The target is a nuclear transport factor 2 family protein from Cyanophyceae.

Target sequence: MVPKDMLEHTTVSIEGVDNATVIRYMDDMNANDFDALIELFAPDGAMHPPFQKPIVGKEAILQFLQEDCKNLKVVPESGVEEPAEEGFEQFRVKGKVYSPWLNAWVNVAWRFSLNLEGKISLVAIEVIASPKELLKFVS

Starting nanobody, numbered sequentially rather than by an antibody scheme: EVQLVESGGGVVQPGGSLRLSCVASRIIFGLNLTAWYRQTPGNQRDWLATIIGDDLTFYADSVKGRFTVSRDNAKNTVYLQMNSLRPEDTALYYCRDIIRNYWGQGTLVTVSS

Co-folded model of the target and the binder:
Amino acid sequence: MVPKDMLEHTTVSIEGVDNATVIRYMDDMNANDFDALIELFAPDGAMHPPFQKPIVGKEAILQFLQEDCKNLKVVPESGVEEPAEEGFEQFRVKGKVYSPWLNAWVNVAWRFSLNLEGKISLVAIEVIASPKELLKFVS
Amino acid sequence: EVQLVESGGGVVQPGGSLRLSCVASRIIFGLNLTAWYRQTPGNQRDWLATIIGDDLTFYADSVKGRFTVSRDNAKNTVYLQMNSLRPEDTALYYCRDIIRNYWGQGTLVTVSS
């Protein structure tokens, strides 16, 4: 009998995107496995969270994940591959994120830029909200 | 963890102006989602203004047109410019990091005739 805390993690499914790195990013985020998640980044990779400056380098990104991303839940829904500069792949994914600090689900878009080795060079996250929705979260 | 320090409070005559500052101890993450509140004794804190990023701003009706929130990225500082001050603006003013729900200790503004 498998204990509850040892249940298999489900792999997310993203309509229109089957890239392994993008899927693993979402799965590792949901599992709060930040040691695994950080290994998806190129050594000089960057994360650009919403409303914050870009975070460059694996050490800084790991610290941000540990401090700010614990207990987030990500639900990617659909995405597309986008045209990219030579030597990169680019994907745009839409979905939602549960933020424990806001106690709310937020619509977001991720933009992933992957290098030739399939590592994340940049992941940028944008909140998709009307001004009225945003005011509700920030007042 | 983020620690916030407000400054710039003081005593001013009605019609005067003050600029409050809010500084965060950790520059790396910045003050990208910062709000200002004020409180008088025995009352709840009142929301006044919020700045998101460089220039997306929201204001309570009671201060709209008189108060302006802004941000200096180089100094990791958020400002509240308060103009046309009135005696009813007398309060303890706080900044808040919305993302992490941290508050400063407050800075006192007194508007007296």
């Amino acid at each position: 009998m498998v204990p509850k805390d040892m249940l298999e993690h489900t792999t997310v499914s993203i309509e229109g995107v089957d890239n392994a790195t993008v899927i693993r990013y979402m799965d590792d985020m949901n599992a709060n496995d930040f040691d695994a998640l950080i290994e998806l980044f190129a050594p000089d990779g960057a994360m650009h969270p919403p409303f914050q400056k870009p975070i460059v380098g694996k050490e800084a990104i790991l610290q941000f994940l540990q401090e700010d991303c614990k207990n987030l839940k990500v639900v990617p829904e659909s995405g597309v591959e986008e045209p990219a500069e030579e030597g990169f792949e680019q994907f745009r994914v839409k979905g939602k994120v549960y933020s424990p600090w806001l106690n709310a689900w937020v619509n977001v878009a991720w933009r992933f830029s992957l290098n030739l080795e399939g590592k994340i060079s940049l992941v940028a996250i944008e909140v998709i909200a009307s001004p009225k929705e945003l005011l509700k979260f920030v007042s | 963890e983020v620690q916030l320090v407000e400054s710039g409070g003081g005593v001013v005559q009605p019609g005067g102006s003050l600029r409050l500052s809010c500084v965060a101890s950790r520059i790396i993450f910045g003050l990208n989602l910062t709000a200002w509140y004020r409180q008088t004794p025995g009352n709840q804190r009142d929301w006044l203004a919020t700045i998101i990023g460089d220039d997306l701003t929201f204001y309570a009706d009671s201060v709209k047109g008189r108060f302006t929130v802004s941000r200096d990225n180089a100094k990791n500082t958020v400002y509240l410019q308060m103009n046309s001050l009135r005696p009813e603006d007398t309060a303890l003013y706080y900044c808040r990091d919305i993302i992490r729900n941290y508050w400063g200790q407050g800075t006192l503004v007194t508007v007296s005739s």

All structures, and the effects attributed to each edit, are computational predictions rather than measurements.

## Design 1: positions 26 and 100

Changing R to K at position 26 in the binder's CDR1 and R to G at position 100 in CDR3 is predicted to be deleterious. In the starting design, the first incumbent, these arginines form salt bridges with target E67 and D68, respectively. Lysine keeps the charge while glycine removes the side chain, but the variant cannot be placed reliably on the target, and neither edit can be singled out.

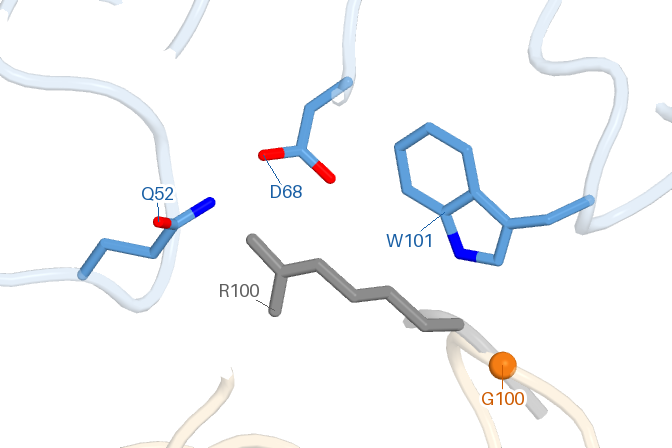
R to G at position 100, with the old side chain gray, the new residue orange, and target Q52, D68 and W101 blue. These views use one predicted model apiece and draw its polar contacts as dashes; the text counts only contacts that most of the models share.

## Design 2: position 33

A single CDR1 edit, L to W at position 33, is predicted to be deleterious. Binder L33 rests against target V138. The larger indole may be hard to accommodate in this version of the loop, although the variant's binding geometry is too uncertain to show this.

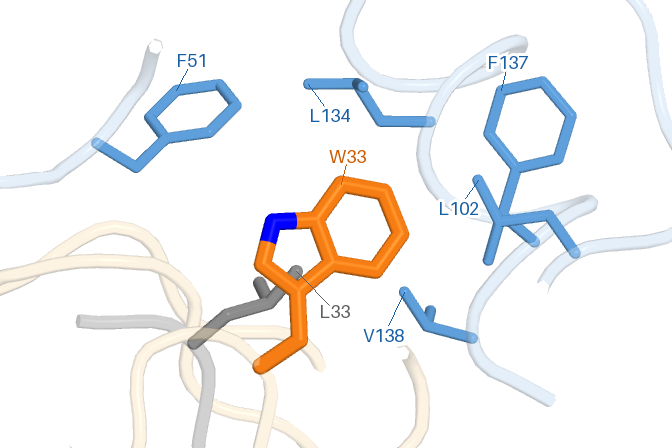
L to W at position 33, near target F51, L102, L134, F137 and V138.

## Design 3: positions 33 and 58

Pairing L to D at position 33 with F to W at position 58, in CDR2, has a deleterious predicted effect. Both original residues meet nonpolar target surface: position 33 at V138, and position 58 at P131, L134 and L135. A buried charge or an oversized ring could be responsible, but no dependable model distinguishes them.

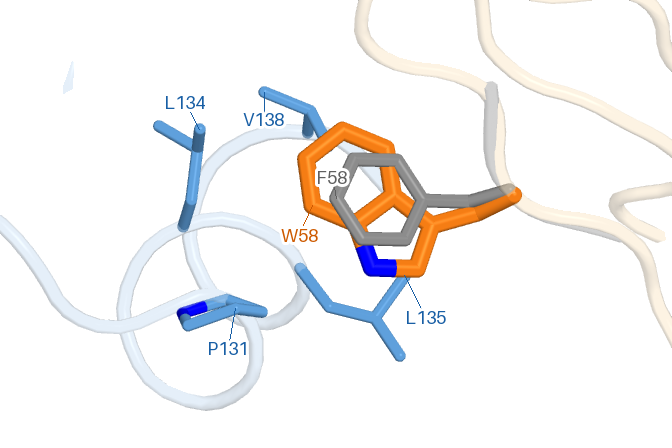
F to W at position 58, laid onto the incumbent's pose beside target P131, L134, L135 and V138.

## Design 4: positions 32 and 52

Together, N to D at position 32 and I to N at position 52 are predicted to be strongly deleterious. Binder N32 lies against target F51 and Q52 and hydrogen-bonds to the F51 backbone, while I52 in CDR2 contacts target F51, L134 and V138. The new contacts are unresolved, but added charge and polarity plausibly suit this largely hydrophobic patch poorly.

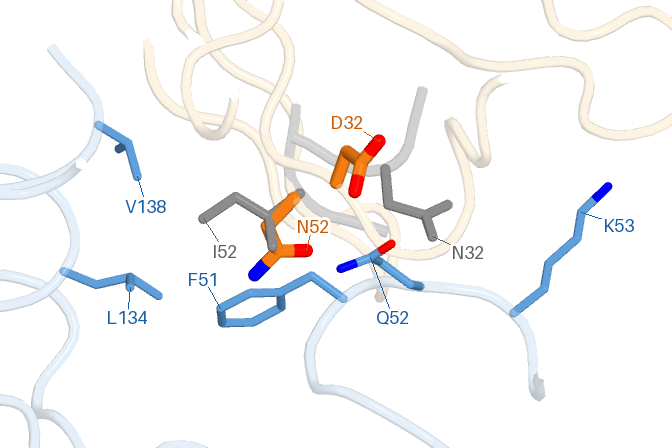
N to D at position 32 and I to N at position 52, overlaid on the incumbent's pose with target F51, Q52, L134 and V138.

## Design 5: positions 26 and 100

The prediction for R to K at position 26 with R to F at position 100 is strongly deleterious. The edits replace the arginines that pair with target E67 and D68. With no reliable arrangement of the new complex, the contacts cannot explain why this pair fares so poorly.

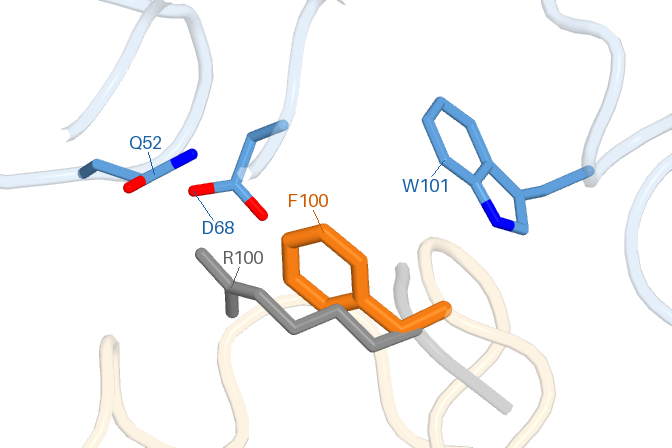
R to F at position 100, with target Q52, D68 and W101.

## Design 6: positions 58 and 96

Combining F to W at position 58 with R to S at position 96, in CDR3, is predicted to be strongly deleterious. Binder F58 sits on target P131, L134 and L135, whereas binder R96 only grazes target S139. The variant's placement is uncertain. Both designs containing W58 have fared poorly, but neither isolates it.

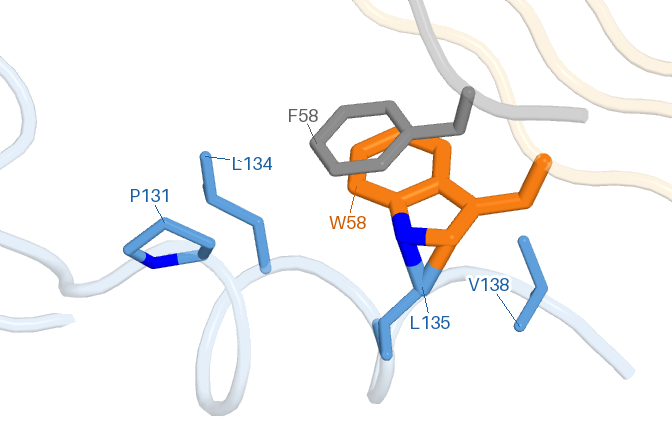
F to W at position 58, facing target P131, L134, L135 and V138.

## Design 7: positions 35 and 58

This design carries A to Y at position 35, in CDR1, and F to D at position 58, a pair predicted to be strongly deleterious. Binder A35 lies just within reach of target V138, where tyrosine might crowd the interface. Aspartate, meanwhile, offers a charge to the nonpolar target residues that binder F58 covered. Both explanations are inferences, since no trustworthy complex emerges.

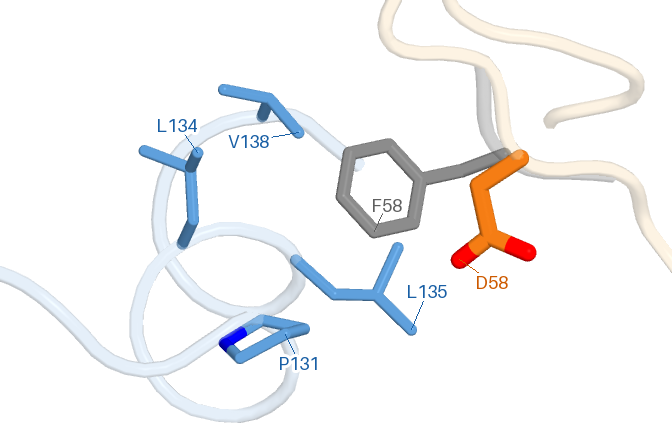
F to D at position 58, superimposed on the incumbent's pose near target P131, L134, L135 and V138.

## Design 8: positions 29 and 32

Within CDR1, F to R at position 29 and N to H at position 32 are predicted to be neutral. Position 29 exchanges packing against target F64 for glancing contact with Q63 and E67, and position 32 loses its steady hold on target F51 and Q52. Binder L56 and L31 now meet those two residues, respectively, which may compensate. The starting design remains the incumbent.

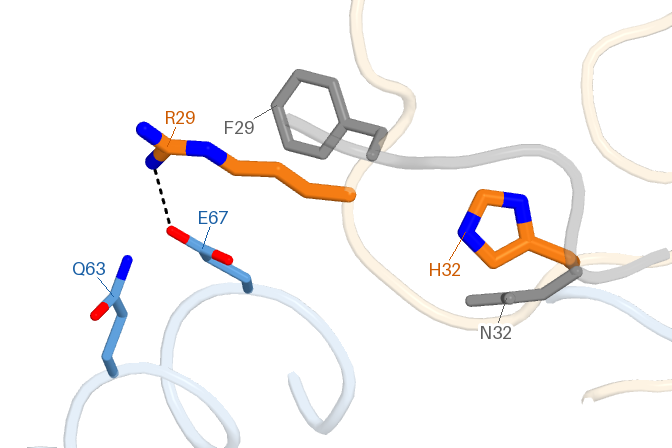
F to R at position 29 and N to H at position 32, with the old binder laid onto the new pose beside target Q63 and E67.

## Design 9: positions 29 and 35

Introducing F to Y at position 29 and A to W at position 35 is predicted to be strongly deleterious. Originally, binder F29 contacts target F64 and binder A35 skims target V138; their replacements cannot be located with confidence. As in design 7, bulk at position 35 is a possible cause, confounded by a second edit.

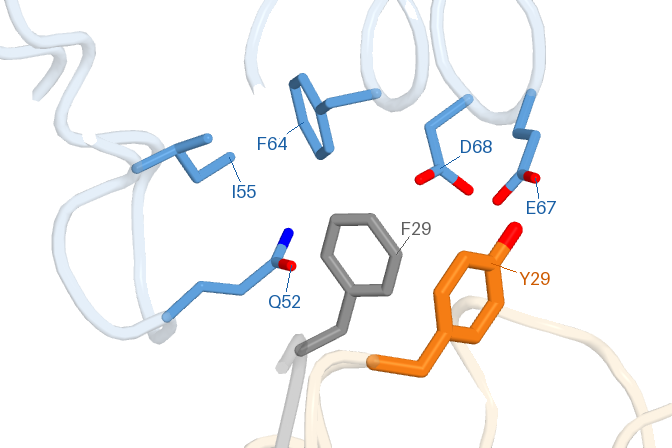
F to Y at position 29, placed on the incumbent's pose among target Q52, I55, F64, E67 and D68.

## Design 10: position 26

The charge reversal R to D at position 26 is predicted to be neutral and is not retained. The salt bridge to target E67 disappears, and aspartate finds no lasting partner. That bridge therefore seems to contribute little here, as is common for ion pairs that compete with water.

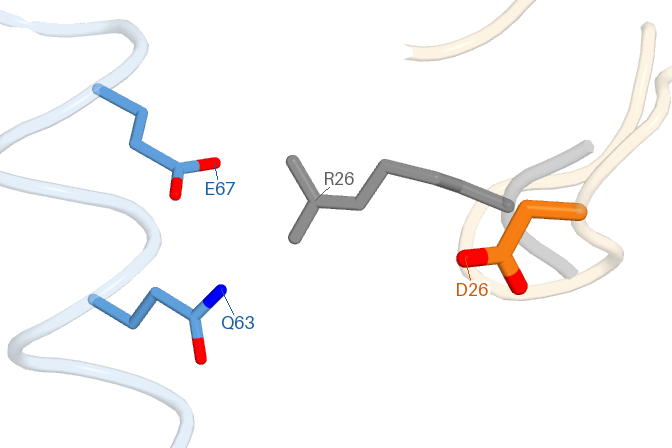
R to D at position 26, near target Q63 and E67.

## Design 11: positions 29 and 98

For F to Y at position 29 with I to D at position 98, in CDR3, the predicted effect is strongly deleterious. The original residues make nonpolar contacts with target F64 and V138, respectively. Burying a hydroxyl or a carboxylate could be costly, but the modelled complex is too uncertain to apportion the effect.

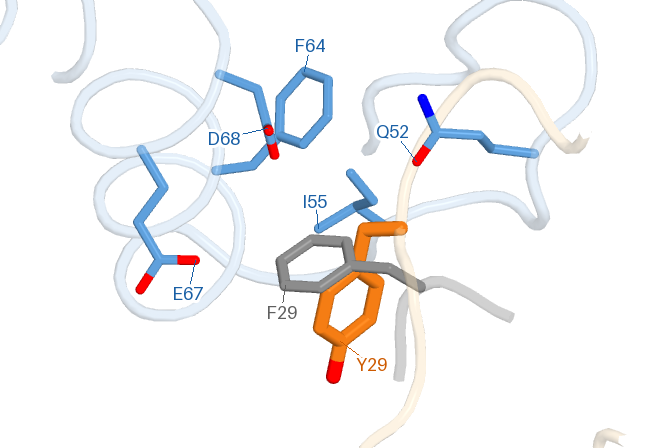
F to Y at position 29, overlaid on the incumbent's pose with target Q52, I55, F64, E67 and D68.

## Design 12: position 96

On its own, R to G at position 96 is predicted to be deleterious. The arginine's marginal contact with target S139 does not explain this, and the variant has no well-defined placement. Glycine may loosen the base of CDR3.

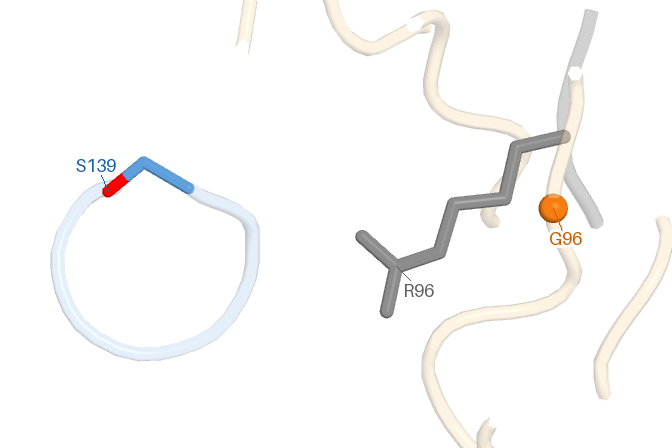
R to G at position 96, beside target S139.

## Design 13: positions 29 and 32

Changing F to W at position 29 and N to P at position 32 is predicted to be beneficial, and this design becomes the incumbent. Binder W29 keeps the contact with target F64, extends to I55, A60 and Q63, and hydrogen-bonds to E67. Binder P32 gives up the hydrogen bond to the target backbone but still lies against F51 and Q52. The gain could reflect broader packing, a loop stiffened by proline, or both.

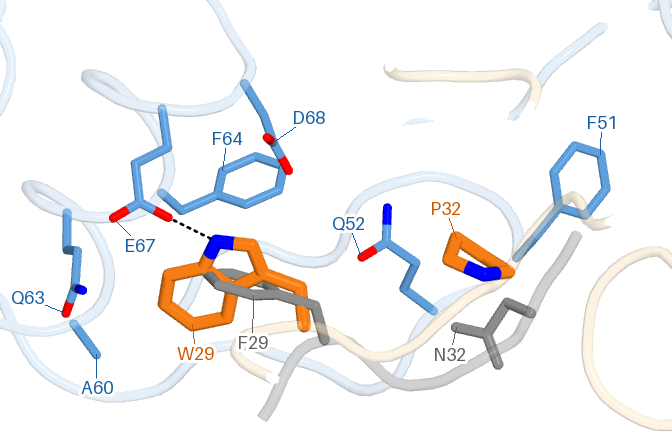
F to W at position 29 and N to P at position 32, with target F51, Q52, A60, Q63, F64 and E67.

## Design 14: positions 29 and 98

On the new incumbent, W to F at position 29 with I to V at position 98 is predicted to be neutral, so neither edit is kept. Phenylalanine retains only target I55 and F64, while valine meets target F137 as well as V138. Binder Y37 and R96 gain hydrogen bonds to the target backbone at V138 and F137, respectively. Binder W47 shifts from target L135 and S139 to V138, which binder L33 leaves. These gains and losses apparently balance.

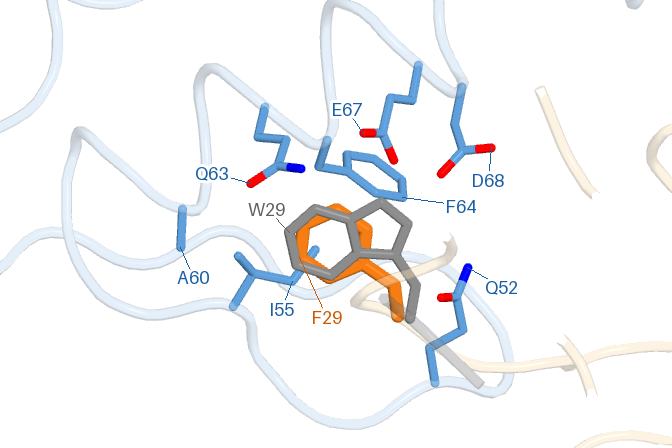
W to F at position 29, among target I55, A60, Q63, F64 and E67.

## Design 15: positions 33 and 99

The combination of L to W at position 33 and I to M at position 99 is predicted to be beneficial, and both edits are carried forward. In the incumbent, L33 contacts target F51 and V138; tryptophan adds L134 and F137, spanning more hydrophobic surface. Position 99, previously in faint contact with target W101, now also brushes F51 and L102. Target V138 loses its hydrogen bond to binder T50 and its packing with I52, but gains framework Y37 and W47, including a hydrogen bond from Y37 to its backbone. Binder W47 also leaves target S139.

Since W33 alone is deleterious in design 2, its effect probably depends on context, whether M99 or the edits at positions 29 and 32.

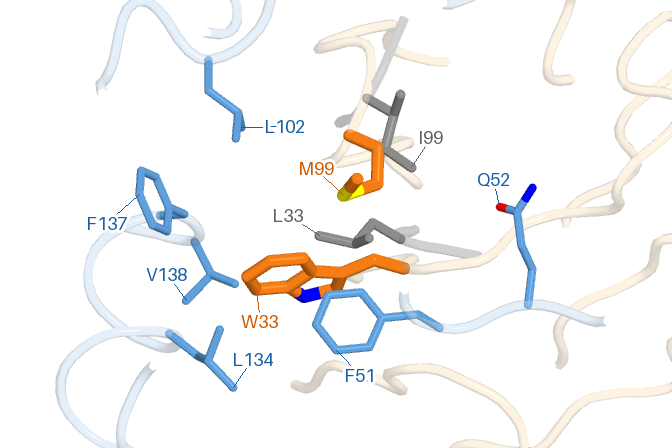
L to W at position 33 and I to M at position 99, with target F51, Q52, L102, L134, F137 and V138.

## Design 16: positions 29 and 98

Applied to this incumbent, W to F at position 29 and I to V at position 98 are predicted to be beneficial and are both retained. Binder W29 lies against target Q63, F64, E67 and D68, hydrogen-bonding to the last, whereas phenylalanine settles on I55, Q63 and F64. Position 98 contacts target V138 either way, and binder T50 loses its packing there. These contacts do not clearly explain the gain. The same edits are neutral in design 14, suggesting that the smaller side chains fit better once W33 and M99 are present.

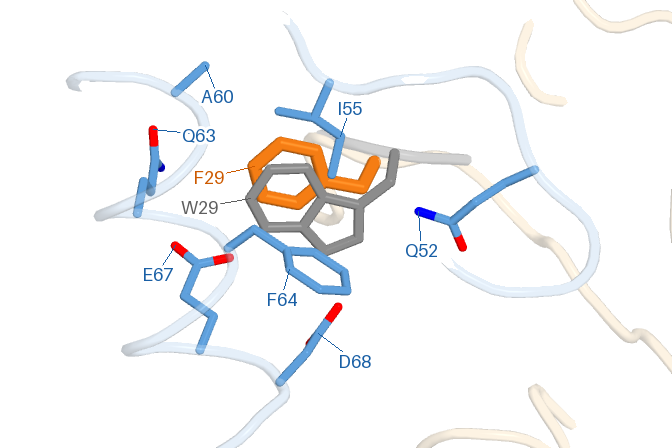
W to F at position 29, alongside target I55, Q63, F64, E67 and D68.

## Design 17: position 100

The single edit R to W at position 100 is predicted to be beneficial and yields a new incumbent. Arginine forms a salt bridge with target D68 and rests on target W101. Tryptophan packs against target F64, D68 and W101 and hydrogen-bonds to the D68 backbone. Binder R26 now pairs with target E67 and D68, while binder I28 and F29 lose contact with target Q63.

The indole may suit this site because it combines aromatic surface with a hydrogen-bond donor. Phenylalanine in design 5 lacks that donor, although it appears in a different background and alongside a second edit.

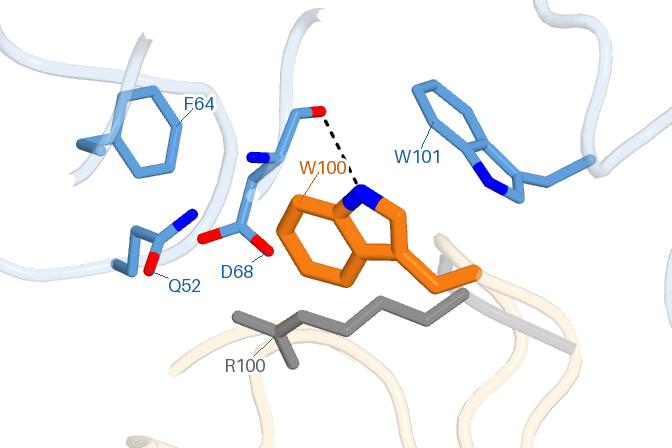
R to W at position 100, with target Q52, F64, D68 and W101.

## The resulting binder

Design 17 is the best overall, with a large predicted improvement over the start. It carries P32, W33, V98, M99 and W100, and position 29 has returned to phenylalanine.

Final sequence: EVQLVESGGGVVQPGGSLRLSCVASRIIFGLPWTAWYRQTPGNQRDWLATIIGDDLTFYADSVKGRFTVSRDNAKNTVYLQMNSLRPEDTALYYCRDVMWNYWGQGTLVTVSS

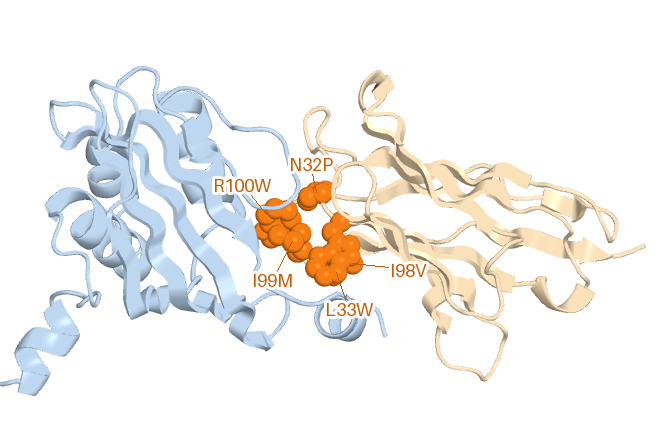
The whole final complex, with the target pale blue, the binder pale orange, and side chains that differ from the start as orange spheres.

The predictions favor a binder that covers the target's hydrophobic F51, P131, L134, L135, F137 and V138 with nonpolar side chains. Binder W33, W47 and F58 supply aromatic surface, and P32, I52 and M99 supply aliphatic packing around target F51. Binder Y37 and R96 add hydrogen bonds to the target backbone at V138 and F137. Near target F64, D68 and W101, tryptophan is favored at binder position 100, the only benefit isolated by a single edit. Binder R26 complements the acidic residues nearby, although it appears dispensable in the starting design.

The predictions disfavor glycine at binder position 96. They also disfavor designs with aspartate at 32, 33, 58 or 98, asparagine at 52, tyrosine at 29, tryptophan at 58 or a large ring at 35, though that evidence comes from paired edits. Side-chain size is best judged in context: W33 and the pairing of F29 with V98 are favored only once other loop positions have changed.